The target was an ASCH domain-containing protein from Clostridium.

Target sequence: MVHTMRLQEKYFDLIRLNRKIIEVRLNDTKRKSLSINDIIIFFKMSNHSESIKVSVDKITKFSSFKCLLSQIDIKDLGISKKDKNVFLQELSSIYSSADEKQLGVLGIKFHILD

Starting nanobody (VHH), numbered sequentially along the chain: QVQLVESGGGLVQAGGSLRLSCAASGRTSSIHGVGWFRQAPGKEREFVAAIYLRSGLTYYADSVKGRFTISRDNAKNTVYLQMNSLKPEDTAVYYCAAASRGSGDSGDEDDYQYWGQGTQVTVSS

Structure prediction before any mutation:
Amino acid sequence: MVHTMRLQEKYFDLIRLNRKIIEVRLNDTKRKSLSINDIIIFFKMSNHSESIKVSVDKITKFSSFKCLLSQIDIKDLGISKKDKNVFLQELSSIYSSADEKQLGVLGIKFHILD
Amino acid sequence: QVQLVESGGGLVQAGGSLRLSCAASGRTSSIHGVGWFRQAPGKEREFVAAIYLRSGLTYYADSVKGRFTISRDNAKNTVYLQMNSLKPEDTAVYYCAAASRGSGDSGDEDDYQYWGQGTQVTVSS
């Protein structure tokens, strides 16, 4: 199955450089359809001119973004340990705490396809 | 259960400015984010800008960065698109759309459940 997802430019660039191999999302209805070996085509939020094709290697559900960050290697998200709190603030600007509690969150591990 | 009404469109000369409004009614407490999309004749509808209402976080398409500003007035349940330095290429029907949940995919039409009727913006050379 093929999915499309949009990323902020900085995270798109980190995936292209193979520095980011895990994407984090709310476990909403759209994400519940993801399965291992599915294909994701990433685009920048700002335009459709560039894309990155990846294959899903692992999907892990967590009760919260904080829980996810305590259990995964933060470098696989493409961020440094010193930026952990800034990253959590960014996620809270995108996702409500109510949805986070109700639905949980996903770590989606992948690798780039040629 | 949510209704969106755009206003503020019209005819303007290149280099000019317009301010679009998107007024929300109905179950407005269920709205998490608002986006603007536009469609020129014979072209696919494209993302312009989005804002999350609680946090104020914004996103812009590359074609409008630095010229357009999305903003909100939560007390009035209204989102605005300030369009400056308008170009003939900005001519389109502009639609506002509302999402009930953050998705990380703000530029994807599929994440918006409610759509307005559109307002025409025409930029003459």
């Amino acid at each position: 199955m093929v999915h499309t997802m949009r990323l902020q430019e900085k995270y798109f660039d980190l995936i292209r450089l193979n520095r980011k191999i895990i994407e984090v999302r709310l476990n909403d209805t759209k994400r519940k359809s993801l399965s291992i070996n599915d294909i994701i085509i990433f685009f920048k939020m700002s335009n459709h001119s560039e894309s990155i094709k990846v294959s899903v290697d692992k999907i892990t559900k967590f009760s919260s973004f904080k829980c996810l960050l305590s259990q995964i290697d933060i470098k696989d998200l493409g961020i440094s340990k010193k930026d952990k709190n800034v990253f959590l603030q960014e996620l809270s600007s995108i996702y409500s705490s109510a949805d986070e509690k109700q639905l949980g969150v996903l770590g989606i591990k992948f690798h780039i396809l040629d | 259960q949510v209704q969106l009404v755009e206003s503020g469109g019209g005819l303007v000369q290149a280099g000019g400015s317009l301010r679009l409004s998107c007024a929300a009614s109905g179950r407005t407490s269920s709205i998490h984010g608002v986006g603007w999309f536009r469609q020129a004749p014979g072209k696919e509808r494209e993302f312009v800008a989005a804002i999350y209402l609680r946090s104020g976080l914004t996103y812009y398409a590359d074609s409008v960065k630095g010229r357009f500003t999305i903003s909100r007035d939560n007390a009035k349940n209204t989102v605005y698109l300030q369009m400056n330095s308008l170009k003939p290429e900005d001519t389109a029907v502009y639609y506002c759309a509302a999402a009930s949940r953050g998705s990380g995919d703000s530029g994807d039409e599929d994440d918006y459940q409610y759509w307005g009727q559109g307002t025409q913006v025409t930029v003459s050379s």

All structures and changes in binding reported here were predicted, not measured.

## Design 1: Y52->F

The substitution Y52->F, in the binder's CDR2, was computed to be unfavorable. Both rings rested against target I94, while in CDR3, binder S103 lost its backbone hydrogen bonds to target R25, R31 and Y95. The tyrosine hydroxyl may have helped organize the neighboring loop, although it had no hydrogen bond of its own to the target. The starting nanobody remained the current lead.

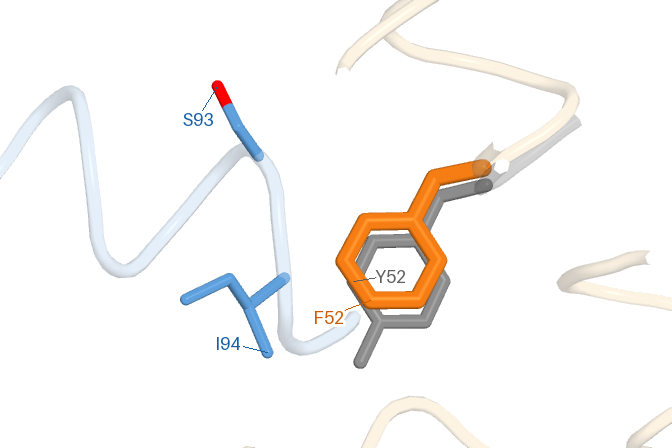
Y52->F beside target S93 and I94, with the old side chain in gray, the new one in orange and target residues in blue. Here and below, any dashes link polar atoms that lie close in one sampled model; some don't hold up in repeat predictions, and the text doesn't count them.

## Design 2: G102->F

With G102->F in CDR3, the design was inferior to the current lead by the score. Glycine had lain lightly against target L26, D28, I94 and Y95, and phenylalanine only grazed D28 and Y95. Binder Y59 gained a hydrogen bond to target Q8, while binder S103 lost its backbone bond to target Y95. The ring apparently added bulk without finding a useful surface, and glycine was kept.

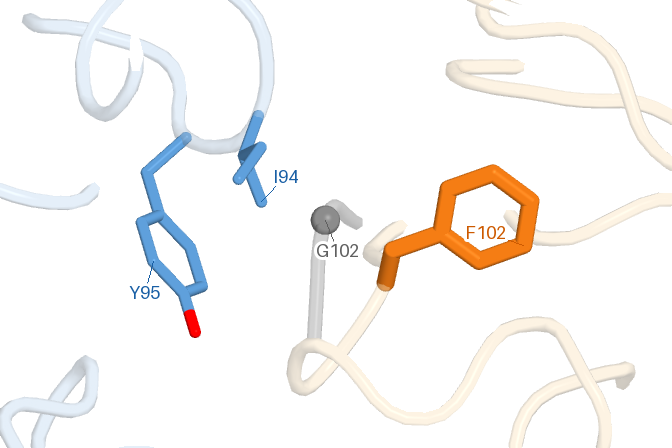
G102->F with target I94 and Y95.

## Design 3: G104->N/G107->E

The CDR3 pair G104->N/G107->E was expected to hurt binding severely. G104 had sat loosely near target R6, R25, M45, I94 and Y95, and the backbone of G107 had hydrogen-bonded to target R6. The variant could not be placed reliably on the target. Glycine allows backbone angles that other residues resist, so the loop may have changed shape, but neither substitution could be blamed individually.

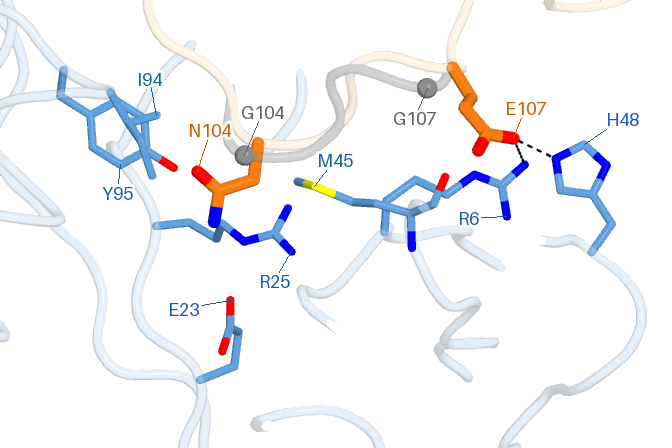
G104->N/G107->E with target R6, E23, R25, M45, H48, I94 and Y95.

## Design 4: Y52->K

Y52->K was computed to be strongly unfavorable. Tyrosine had covered target I94, and with lysine the model found no dependable binding arrangement. A flexible, charged side chain was probably a poor substitute for a broad ring against this hydrophobic residue, so Y52 stayed.

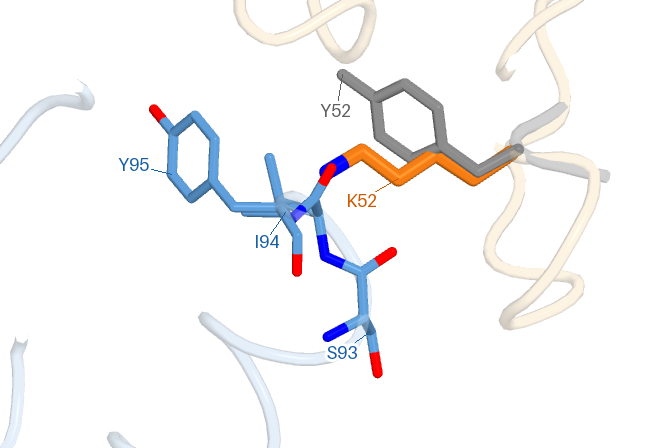
Y52->K, with the variant laid onto the earlier design's pose, near target S93, I94 and Y95.

## Design 5: H32->Y/D105->S

Combining H32->Y in CDR1 with D105->S in CDR3 gave a design far inferior by the score. H32 had hydrogen-bonded to the backbone of target I94. D105 had bonded to the backbone of target R6 and formed salt bridges with target R25, K30 and R31. The variant's placement was uncertain. Removing a carboxylate from that basic cluster was a plausible cause, though the tyrosine could also have contributed.

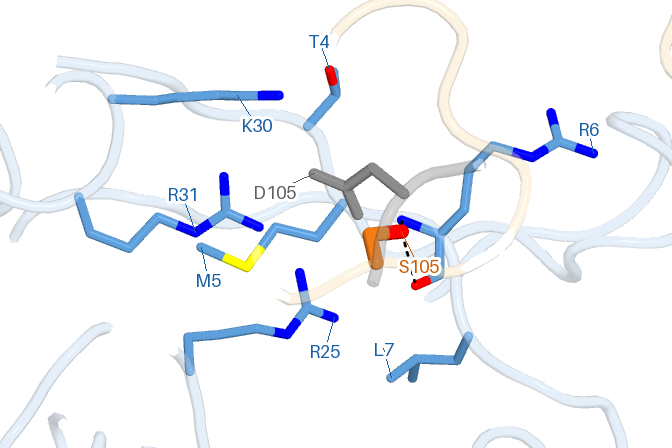
D105->S with target T4, M5, R6, L7, R25, K30 and R31.

## Design 6: Y59->M/G107->P

Y59->M/G107->P, spanning CDR2 and CDR3, was expected to hurt greatly. Y59 had lain against target Q8 and M45, whereas methionine reached only M45. Proline also met M45, but the backbone hydrogen bond from position 107 to target R6 disappeared, consistent with proline's lack of an amide hydrogen.

Binder framework residue D62 also lost its backbone bond to target S46 and its bond to N47, and binder S103 lost its bond to target R25. Contact with M45 apparently could not make up for these losses.

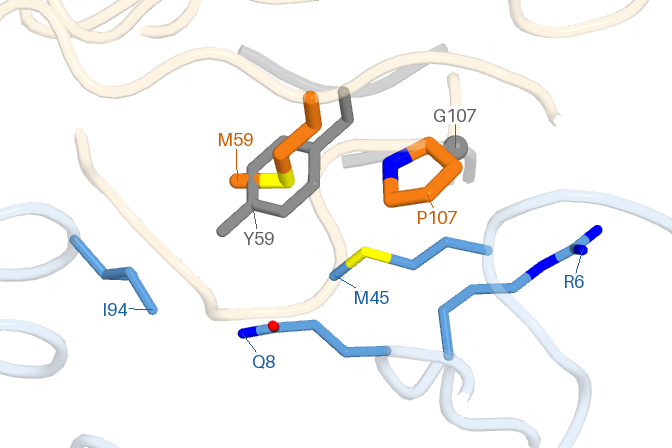
Y59->M/G107->P with target R6, Q8, M45 and I94.

## Design 7: R101->S/G104->A/S106->G

The CDR3 substitutions R101->S/G104->A/S106->G were computed to be highly unfavorable. R101 had rested against target L26, D99 and L103 and formed a salt bridge with D99, while G104 and S106 had made only light contacts. No trustworthy complex emerged. Serine offered neither arginine's reach nor its charge, a likely cost that could not be separated from the effects of the other substitutions.

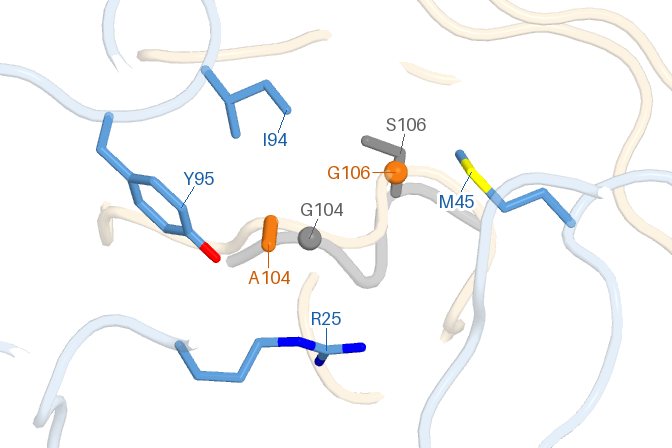
G104->A/S106->G with target R25, M45, I94 and Y95.

## Design 8: D105->Y/S106->F/D108->W

By the score, D105->Y/S106->F/D108->W was far inferior to the current lead. D105 had engaged target R25, K30 and R31, D108 had paired with K30, and S106 had brushed target M45. With aromatics at these CDR3 positions, the binder had no well-defined placement. Lost charge complementarity and crowding were both reasonable explanations.

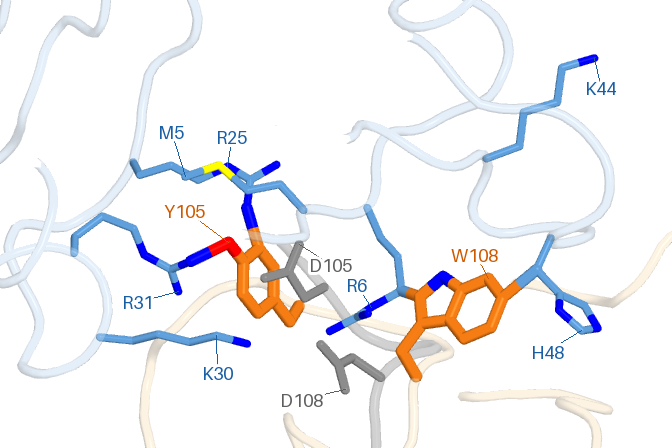
D105->Y/D108->W with target M5, R6, R25, K30, R31, K44 and H48.

## Design 9: S106->A

S106->A, in CDR3, was computed to be favorable and became the current lead. Serine and alanine each made only glancing contact with target M45, and binder S103 lost its backbone hydrogen bond to target R25. A methyl group may have suited the nonpolar methionine better than a hydroxyl did, but the contacts did not explain the gain.

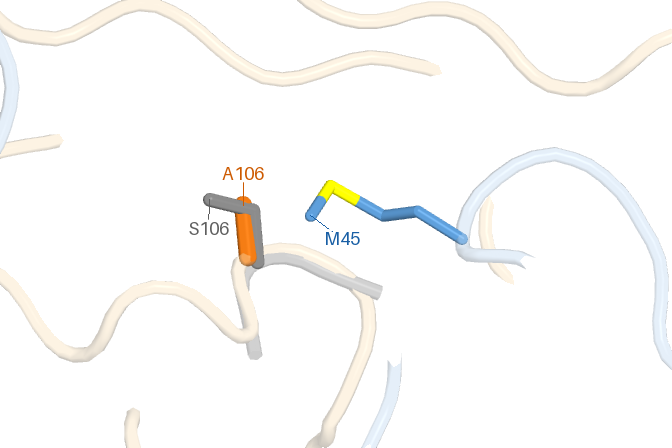
S106->A beside target M45.

## Design 10: G104->Q/D105->W/G107->E

In the A106 background, G104->Q/D105->W/G107->E was expected to hurt substantially. In the current lead, the backbone of G104 had hydrogen-bonded to target Y95, D105 had formed salt bridges with target R6, R25, K30 and R31, and G107 had lain near target R6 and M45. The variant could not be positioned with confidence. It shared the loss of D105 with designs 5 and 8, and G107->E with design 3, so the result said little about glutamine itself.

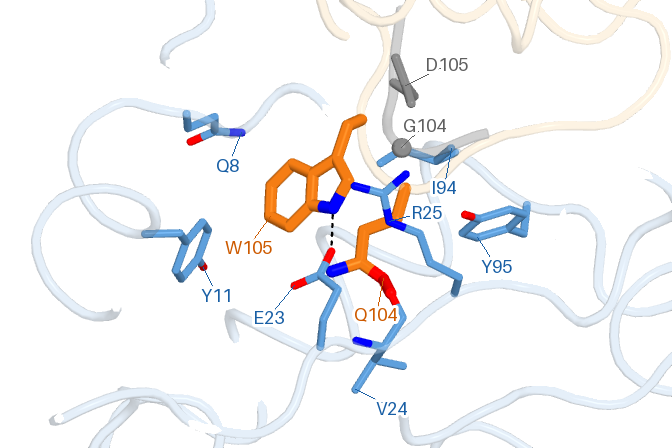
G104->Q/D105->W with target Q8, Y11, E23, V24, R25, I94 and Y95.

## Design 11: S100->L/D111->E

The CDR3 pair S100->L/D111->E was superior by the score, and both substitutions joined A106 in the current lead. Position 100 had no persistent target contact as either serine or leucine. E111 kept the salt bridge to target K30, although it came close to the like-charged target D28. Binder A106 now packed against target M45, while binder S103 lost its backbone bond to target Y95. A subtle reseating of the loop may have helped, but the credit belonged to the pair.

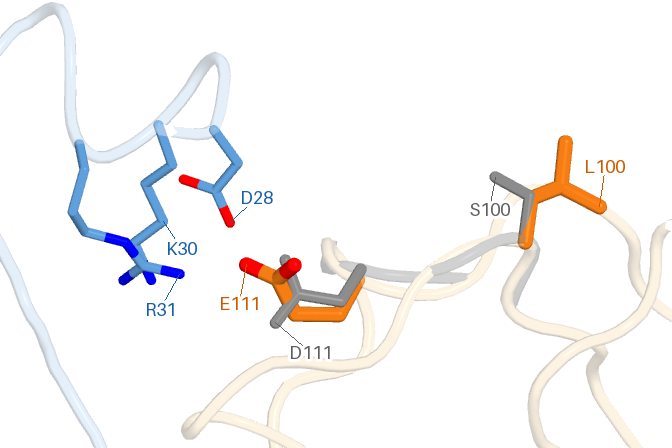
S100->L/D111->E with target D28, K30 and R31.

## Design 12: R101->Y

R101->Y was expected to hurt. Tyrosine preserved arginine's packing against target L26, D99 and L103 and added D28, but could not form the salt bridge to D99. Elsewhere, binder D105 gained contact with target M5, and binder D108 a hydrogen bond to target T4. Because this substitution stood alone, it suggested that the positive charge mattered more than the extra contacts. Arginine was retained.

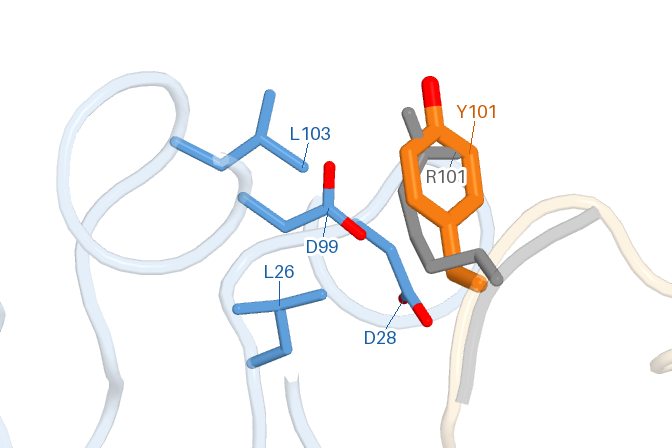
R101->Y with target L26, D28, D99 and L103.

## Design 13: H32->N/G33->S/G104->Q

H32->N/G33->S/G104->Q was computed to be favorable, and all three substitutions entered the current lead. In CDR1, N32 gave up histidine's hydrogen bond to the backbone of target I94 and only skimmed that residue. Position 33 made no lasting target contact before or after.

In CDR3, G104 had offered a backbone bond to target Y95. Glutamine hydrogen-bonded to Y95 and to the backbone of target V24, and nestled against R25, I94 and Y95. Its long, neutral side chain appeared to fill space that glycine had left open, although its contribution was not isolated.

Binder Y59 also gained a hydrogen bond to target Q8, binder D108 moved its salt bridge from target K30 to R6, and binder E111 no longer sat close to target D28.

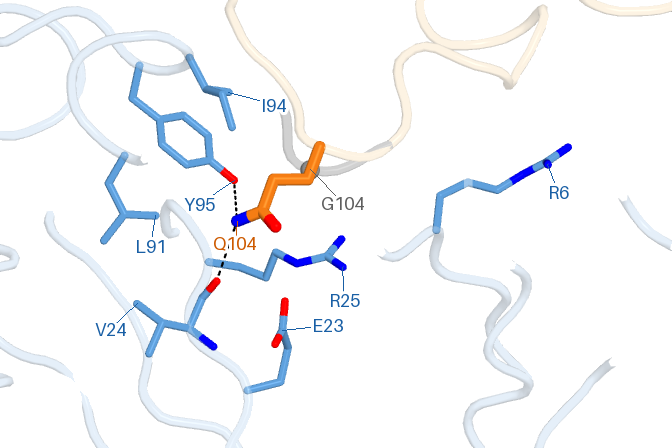
G104->Q with target R6, E23, V24, R25, L91, I94 and Y95.

## Design 14: G102->F/Q104->D

G102->F/Q104->D proved markedly inferior by the score. Phenylalanine turned glycine's light contacts with target L26, I94 and Y95 into firmer packing, but binder R101 lost contact with L26, and binder Y59 with target Q8. Aspartate kept a hydrogen bond to Y95 and gained salt bridges to target R25 and R31. However, it lost glutamine's contacts with V24 and I94 and approached the negatively charged target D28.

G102->F had already been unfavorable alone, so aspartate's share of the cost was unclear. Neither substitution was carried forward.

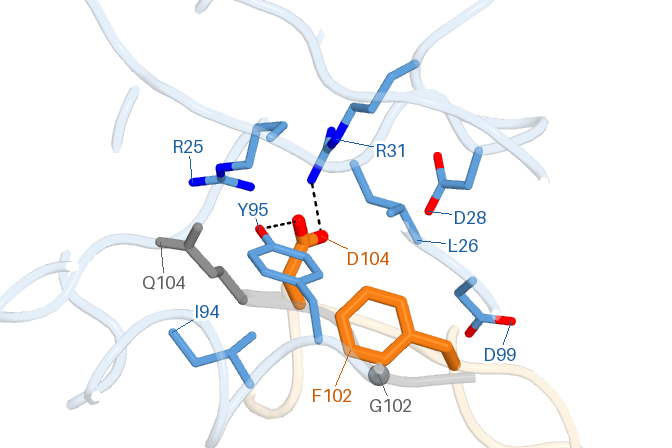
G102->F/Q104->D with target R25, L26, D28, R31, I94, Y95 and D99.

## Design 15: R101->H/D105->R

The substitutions R101->H/D105->R were expected to hurt considerably. The shorter histidine merely brushed target S96 and D99, losing arginine's packing and salt bridge. R105 paired with target E23 and hydrogen-bonded to Y95, but abandoned aspartate's salt bridges to R25, K30 and R31 and put a positive charge beside R25. Binder Q104 shifted from target V24 and I94 toward L26 and D28. Both substitutions appeared to work against the target's charge pattern, and the current lead was unchanged.

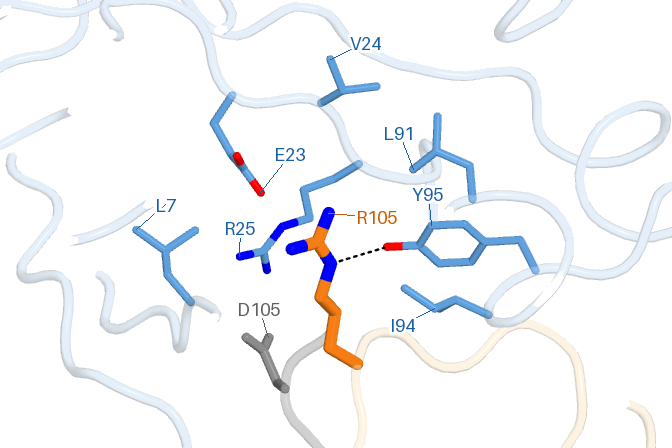
D105->R with target L7, E23, V24, R25, L91, I94 and Y95.

## Design 16: Y52->L/R54->Y/A106->Y

Y52->L/R54->Y/A106->Y was computed to be very unfavorable. L52 still met target I94, and Y106 still met target M45. In CDR2, however, R54 had hydrogen-bonded to the backbone of target S92 and Y95, and tyrosine made no stable contact in its place. Binder L57 also lost target I94, and binder Y59 lost target Q8. CDR2 seemed to have loosened its hold, though no single substitution could be held responsible.

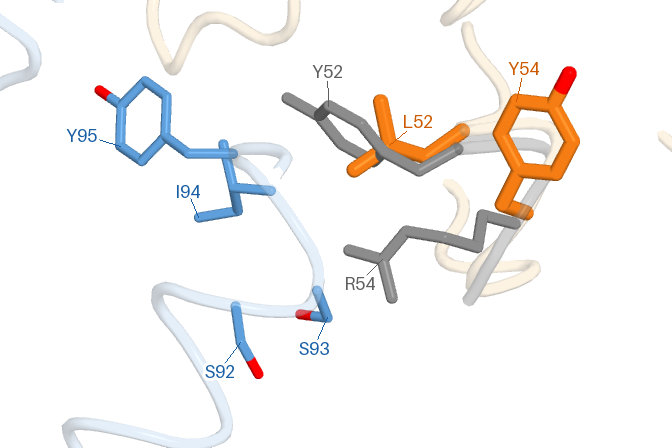
Y52->L/R54->Y with target S92, S93, I94 and Y95.

## What the predictions favored

The best design overall was design 13, which differed from the start by H32->N/G33->S/S100->L/G104->Q/S106->A/D111->E. It was far superior to the starting nanobody by the score, and its interface was predicted with confidence.

Final sequence: QVQLVESGGGLVQAGGSLRLSCAASGRTSSINSVGWFRQAPGKEREFVAAIYLRSGLTYYADSVKGRFTISRDNAKNTVYLQMNSLKPEDTAVYYCAAALRGSQDAGDEDEYQYWGQGTQVTVSS

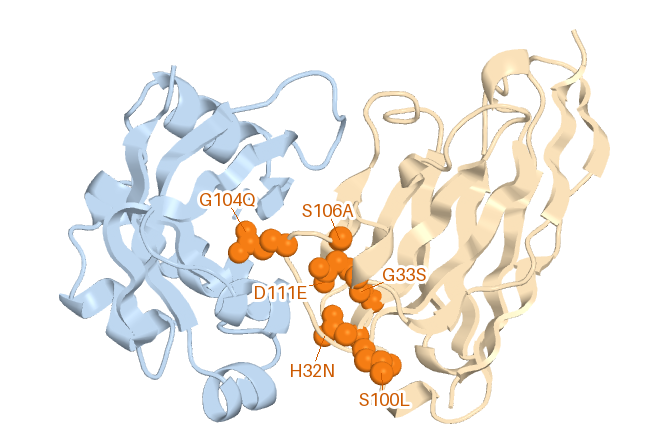
The whole final complex, with the target in pale blue, the binder in pale orange and side chains that differ from the start as orange spheres.

The predictions favored a CDR3 that matched the target's charges. Binder D105 faced target R25, K30 and R31, D108 paired with R6, and D110 and E111 paired with K30. Binder R101 supplied a long, positive side chain for target D99 while lying against L26 and L103. Within this charged loop, the best design held a neutral, hydrogen-bonding glutamine at 104, reaching target V24 and Y95, and a small alanine at 106 against target M45.

In CDR2, tyrosine was preferred at 52, covering target I94 together with binder L57. Binder R54 and S55 provided hydrogen bonds to the target backbone at S92, S93 and Y95. Binder Y59 engaged target Q8 and M45, and framework D62 bonded to target S46 and N47.

The clearest things to avoid, each tested alone, were phenylalanine or lysine at binder position 52, tyrosine at 101 and phenylalanine at 102. Every design that replaced D105 or G107 also fared far worse, always alongside other substitutions, so the predictions favored keeping both the acid and the glycine.